The target is a response regulator receiver domain-containing protein from Desulfobaculum.

Target sequence: MSQEFPVVLIVDDEPLIRETLADFMEDSGYEVLTAESGEDGLEILKRGHVDYATVDMRLPGMDGNAFIIQALKINPQLRLCIFTGSTDYVLPAELSELGLGDDHVLTKPLMSLDVLLERFEKLYGAQA

Starting nanobody, numbered sequentially along the chain: QVQLVESGGRLVQTGGSLRLSCAASGDTFSIYALGWFRQAPGKEREFVAAIGVIRGRTYYADSVAGRFTISRDNAKNTVALQMNSLKPEDTAIYYCAAVAEDSRGLLLFYWGQGTQVTVSS

Predicted starting complex, target first:
């Protein structure tokens, strides 16, 4: 099914950051959906089409690794970027086996919101 | 560098209204979002409201939704919080916050000094 606008799901429990990302991505031509928990994010993924997701690894309840594993079971074509506050973060083997690499990980604080768009392009190409 | 200065905090009665203002200065072109947090005595700082600079998306904590309104004046780089139907549990120091890029392009939080709001019975 063809869409006029790509859909991004932003999963982050920090409201000011989540709304910063949402405002930026909407201005960048995305339809934006937001979730403040992994559980809410999974419900959104089950209910509709989502092209991209940004996932904060520090979430209440379900951790970010568990969220990503389940999200990719729901939609194996989901295009992801991961946010982490730890410079020592090592991508778990479970996520590597699902095709994620270090290039999927952005360390907070972010250098620029444009980095997110550039990373999606680098990883997945300009819209396909 | 972004500097944030809050004003407008004072004593009001339960059911009253109050408008807080926050003036941003410095590298204000680098601001992506502005918001308000609050800290009551003996409690953790908590989110109140946010507004995005680019498209003006707003978001509110459940505890204030429907009673508080965040707004922004782009020309003056100010953000305001209109607080209606105030309750004693709204008593707190209110902090303005911003997400902005520093000179290296890193997205950082910036905080104001706080303004005291006291809601009496």
């Amino acid at each position: 099914m063809s869409q006029e606008f790509p859909v991004v799901l932003i999963v982050d429990d920090e409201p000011l950051i989540r709304e910063t990302l949402a405002d930026f991505m909407e201005d960048s031509g995305y339809e934006v959906l937001t979730a403040e928990s992994g559980e809410d994010g999974l419900e959104i993924l089950k209910r509709g089409h989502v092209d991209y997701a940004t996932v904060d690894m520090r979430l209440p309840g379900m951790d970010g690794n568990a969220f990503i594993i389940q999200a990719l079971k729901i939609n194996p074509q989901l295009r992801l970027c991961i946010f982490t506050g730890s410079t020592d973060y090592v991508l778990p083997a479970e996520l590597s086996e699902l095709g994620l690499g270090d290039d999927h990980v952005l360390t907070k604080p972010l250098m620029s919101l444009d980095v997110l768009l550039e990373r999606f392009e680098k990883l997945y190409g300009a819209q396909a | 560098q972004v500097q944030l200065v809050e004003s407008g905090g004072r004593l009001v009665q339960t059911g009253g209204s109050l408008r807080l203002s926050c003036a941003a200065s410095g590298d204000t072109f680098s601001i992506y979002a502005l918001g308000w947090f609050r800290q009551a005595p003996g409690k953790e700082r908590e989110f109140v409201a946010a507004i995005g600079v680019i498209r003006g998306r707003t978001y509110y904590a459940d505890s204030v939704a429907g009673r508080f309104t965040i707004s922004r004046d782009n020309a003056k780089n100010t953000v305001a919080l209109q607080m209606n139907s105030l309750k004693p549990e709204d008593t707190a120091i209110y902090y303005c916050a911003a997400v902005a890029e520093d000179s290296r392009g890193l997205l950082l939080f910036y905080w104001g000094q706080g303004t005291q709001v006291t809601v009496s019975s």

Every structure and every effect on binding described here is a computed prediction, not a measurement.

The first mutant combines Y to H at position 32 in CDR1 with G to Y at position 52 in CDR2, and predicted affinity falls sharply. In the starting design, the nanobody's Y32 lies against target T20 and L113, while its G52 just grazes target D23. The model cannot place the mutant reliably. A ring may not fit where glycine sat, or histidine may replace the tyrosine poorly, but the effects cannot be separated.

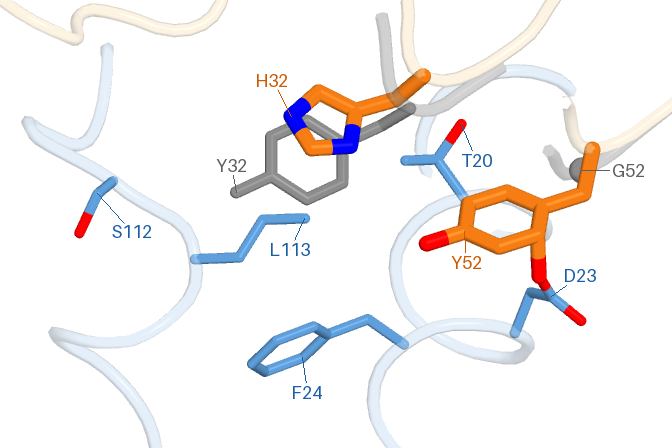
Y to H at 32 and G to Y at 52 near target T20, D23, F24 and L113, with old side chains in gray, new ones in orange and target residues in blue. In every panel, a dashed line is a polar contact in that particular model; the description keeps to bonds found in a majority of the models.

With I to N at position 54 in CDR2, predicted affinity is lower. The isoleucine rests against target F24 and D27. Asparagine keeps the backbone hydrogen bond to target D23 and touches D23 and D27, but leaves F24. Giving up that hydrophobic contact is a plausible cost in this setting, where the nanobody's R55 also loses contact with target D27.

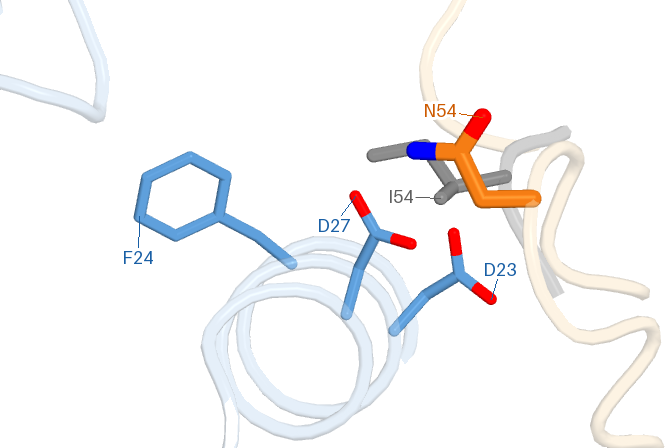
I to N at 54, with target D23, F24 and D27.

Pairing A to N at position 33 in CDR1 with R to F at position 104 in CDR3 makes the nanobody much less likely to bind, by the model. Its A33 sits against target L16 and T20, whereas its R104 only brushes target M111. No dependable complex emerges for the mutant. A larger, polar residue could be awkward in the alanine's place, though the phenylalanine may also be responsible.

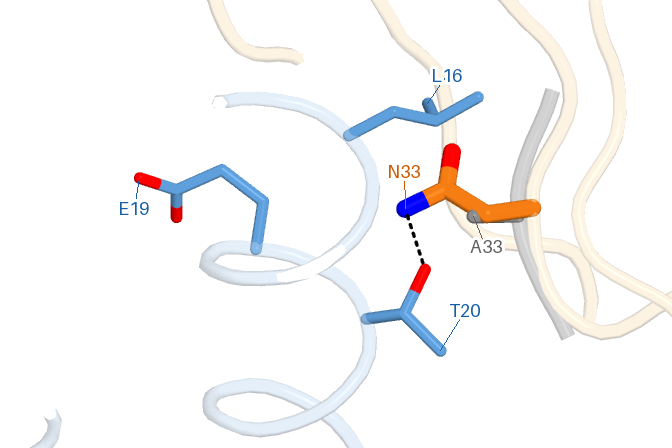
A to N at 33, with target L16, E19 and T20.

G to I at position 105 in CDR3 brings a steep fall in predicted affinity. The glycine skims the target loop at L110, M111 and S112, and with isoleucine the binding arrangement becomes uncertain. The CDR3 loop may need a backbone shape that glycine adopts easily and a branched residue resists.

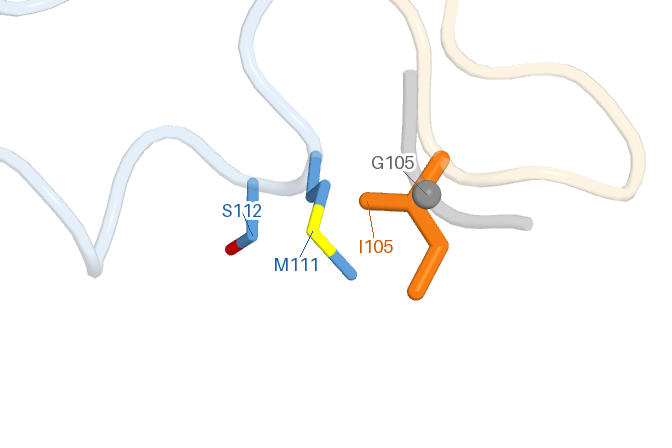
G to I at 105, with target M111 and S112.

R to S at position 104 leaves predicted affinity about the same. Both residues make only glancing contact with target M111, so the arginine's length and charge appear to add little. The starting design remains the incumbent, the best so far.

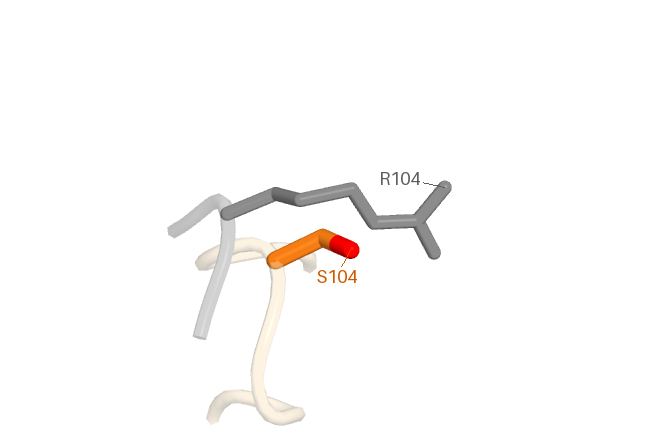
R to S at 104, with no target residue close enough to be drawn.

For E to W at position 101 together with R to Y at position 104, both in CDR3, predicted affinity is far lower. The nanobody's E101 lies loosely beside target M111 and S112, and its R104 beside M111. The mutant has no trustworthy placement. Two bulky aromatics might crowd or reshape the loop, but neither can be blamed individually.

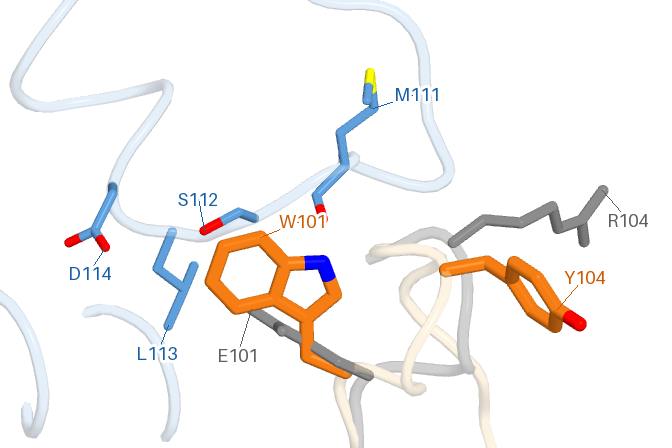
E to W at 101 and R to Y at 104, laid onto the earlier design's pose, with target M111, S112, L113 and D114.

When the substitution is R to V at position 55 in CDR2, predicted affinity rises. The arginine forms a salt bridge with target E26 and lies along E26 and D27. Valine gives up the bridge, keeps those other contacts and the backbone hydrogen bond to target D23, and now also nestles against D23. The bridge may be dispensable because the nanobody's R57 already pairs with E26, and a compact side chain may fit this helix more snugly. This mutant becomes the incumbent.

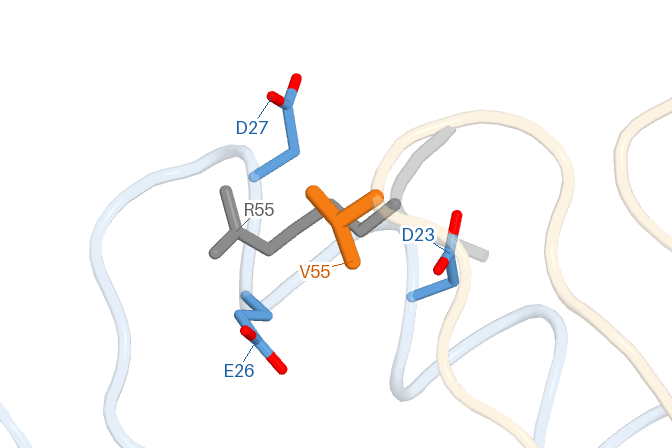
R to V at 55, with target D23, E26 and D27.

Predicted affinity holds roughly steady with G to S at position 56 in CDR2. Either residue hydrogen bonds to target D23 through its backbone, and the serine side chain adds no contact. The incumbent keeps its glycine.

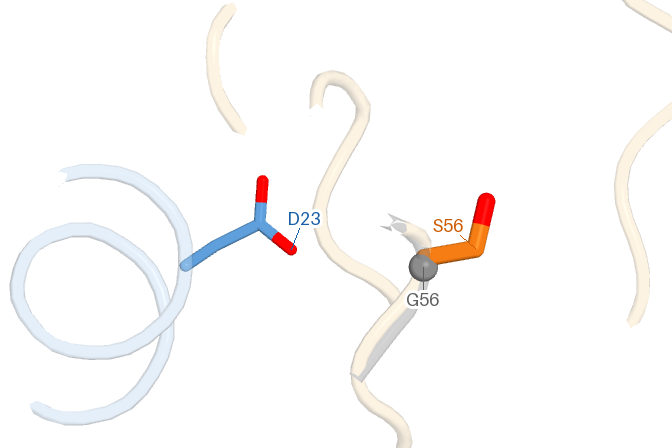
G to S at 56, with target D23.

A mutant carrying G to N at position 35 in CDR1 and L to F at position 106 in CDR3 is less likely to bind, by the model. The asparagine reaches target L16, which glycine hardly met, but the phenylalanine abandons the leucine's contact with target P109 and only skirts L110 and M111. The nanobody's R57 also loses its salt bridge to target E19, and its A50 and V99 lose contact with target E19 and I17, respectively. Those losses probably outweigh the gain, whichever substitution causes them.

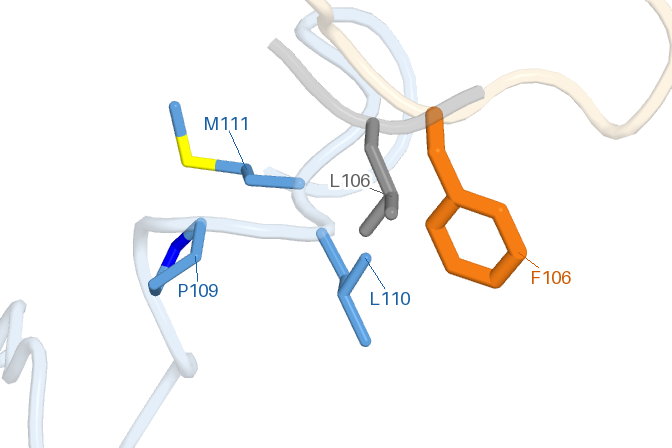
L to F at 106, with target P109, L110 and M111.

L to M at position 107 in CDR3 makes no real difference to predicted affinity. Methionine preserves the leucine's contact with target L113, and both touches target L110 and shares a backbone hydrogen bond with it. The two similarly sized hydrophobic residues seem interchangeable here, and leucine stays.

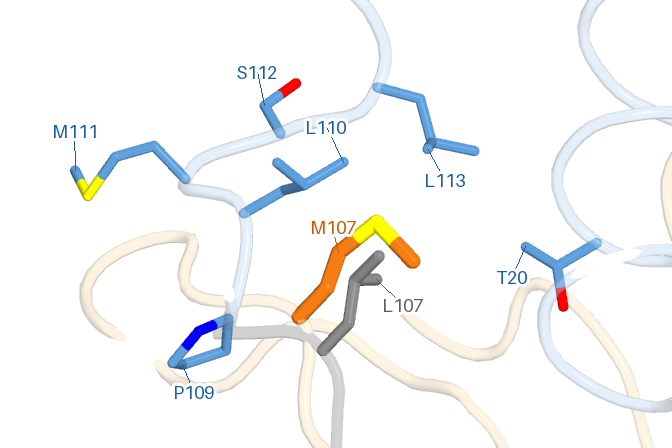
L to M at 107, with target T20 and P109 through L113.

Combining V to H at position 55 with L to A at position 106 sends predicted affinity far down. Histidine retains the backbone hydrogen bond to target D23 and the contacts with D23 and E26, but loses D27. Alanine scarcely reaches target P109, where leucine made firm contact, and the nanobody's A50 comes away from target E19. Loosening both CDR2 and CDR3 could explain the drop, though each one's share is unknown.

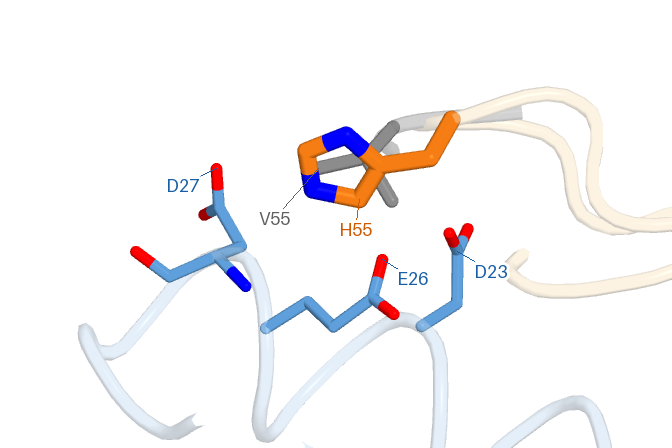
V to H at 55, with target D23, E26 and D27.

Predicted affinity falls with G to V at position 105. Valine meets target P109, in place of glycine's light contact with L110 through S112, while the nanobody's L107 loses its hold on target L113. Together with the isoleucine result, this suggests that a branched side chain here pushes the loop out of its preferred position.

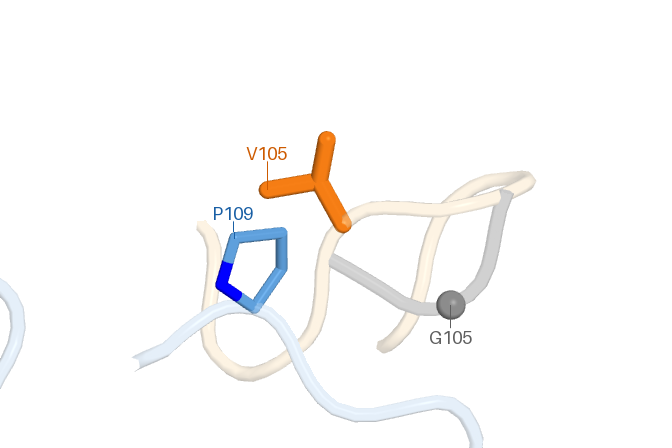
G to V at 105, with the old binder laid onto the new pose and target P109 drawn.

Next comes I to N at position 54 alongside L to P at position 106, and predicted affinity is higher. The asparagine again leaves target F24 while keeping D27 and the backbone hydrogen bond to D23. Proline holds on to target P109 and adds M111. Elsewhere, the nanobody's E101 gains contact with target S112, its V99 trades target I17 for T20, and its A50 leaves target E19. Proline may steady CDR3 in a useful shape. It is tempting to credit it, since asparagine alone lowered predicted affinity, but that earlier mutant still had R55, and proline is never tested alone. Both substitutions join the incumbent.

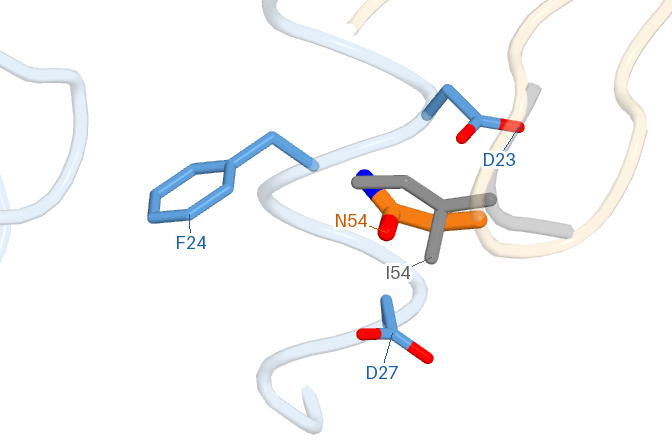
I to N at 54, with target D23, F24 and D27.

G to L at position 52 plus V to N at position 53, both in CDR2, leaves the nanobody far less likely to bind, by the model. The original residues sit at the edge of target D23, and the mutant cannot be positioned with any certainty. As with tyrosine at 52, there may be too little room for a large side chain, but both tests include a second substitution.

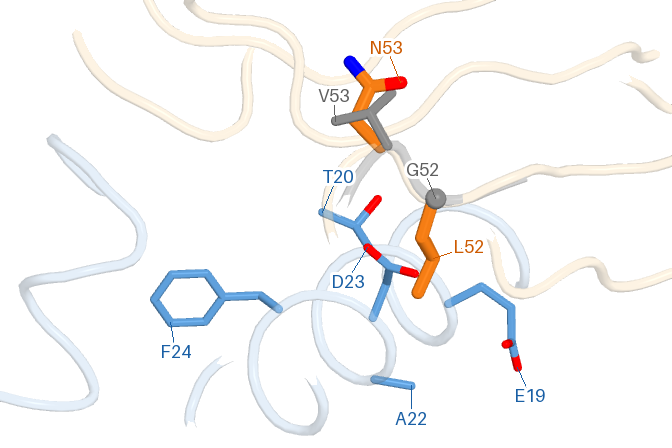
G to L at 52 and V to N at 53, laid onto the earlier design's pose, with target E19, T20, A22, D23 and F24.

With R to G at position 104 and F to E at position 109, both in CDR3, predicted affinity rises. Glycine, like arginine, only brushes target M111. Glutamate keeps the phenylalanine's contact with target I17, loses L16 and puts a negative charge near target E14, which would ordinarily be unfavorable. Meanwhile the nanobody's Y59 switches its hydrogen bond from target R18 to E36 and leaves P15, and contact with target S112 passes from the nanobody's E101 to its L107. The contacts do not explain the gain well, and neither substitution is isolated. Both are kept.

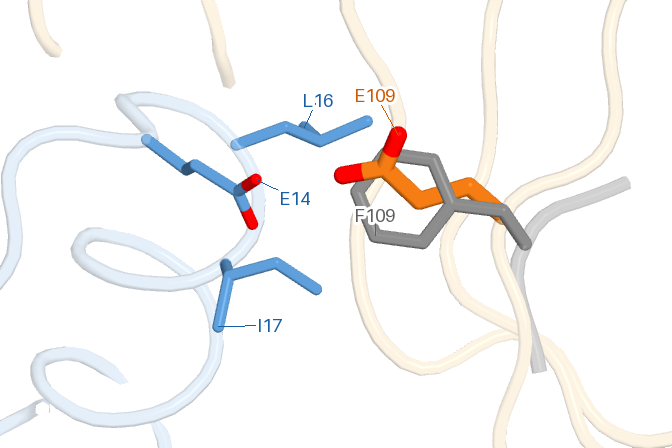
F to E at 109, with target E14, L16 and I17.

That mutant is the best overall, with predicted affinity far higher than at the start and a confidently modelled interface. It carries I to N at 54, R to V at 55, R to G at 104, L to P at 106 and F to E at 109.

Final sequence: QVQLVESGGRLVQTGGSLRLSCAASGDTFSIYALGWFRQAPGKEREFVAAIGVNVGRTYYADSVAGRFTISRDNAKNTVALQMNSLKPEDTAIYYCAAVAEDSGGPLLEYWGQGTQVTVSS

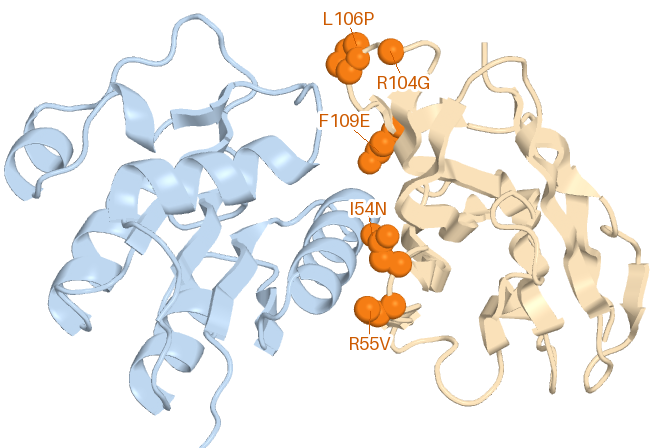
The final complex, with the target in pale blue, the nanobody in pale orange and the side chains that differ from the start as orange spheres.

The predictions favor a binder that holds both the target's acidic helix and its loop from P109 to S112. On the helix, target D23 takes backbone hydrogen bonds from nanobody positions 53 through 57, plus another hydrogen bond from the nanobody's N54. The nanobody's R57 bridges to target E19 and E26, while position 55 does better with compact valine than with another arginine. Nanobody F37, F47 and V99 provide hydrophobic cover around target P15, L16 and T20, and nanobody Y59 hydrogen bonds to target E36, although these positions and 57 are never varied.

At the loop, the predictions favor close nonpolar contact with target P109, supplied by nanobody P106 and L108, and leucine or methionine at nanobody position 107 to reach target L113. Nanobody position 104 can be small, and 105 is best left as glycine rather than valine or isoleucine. Bulky replacements at nanobody positions 52, 101 and 104 also look worth avoiding, though that evidence comes only from paired substitutions.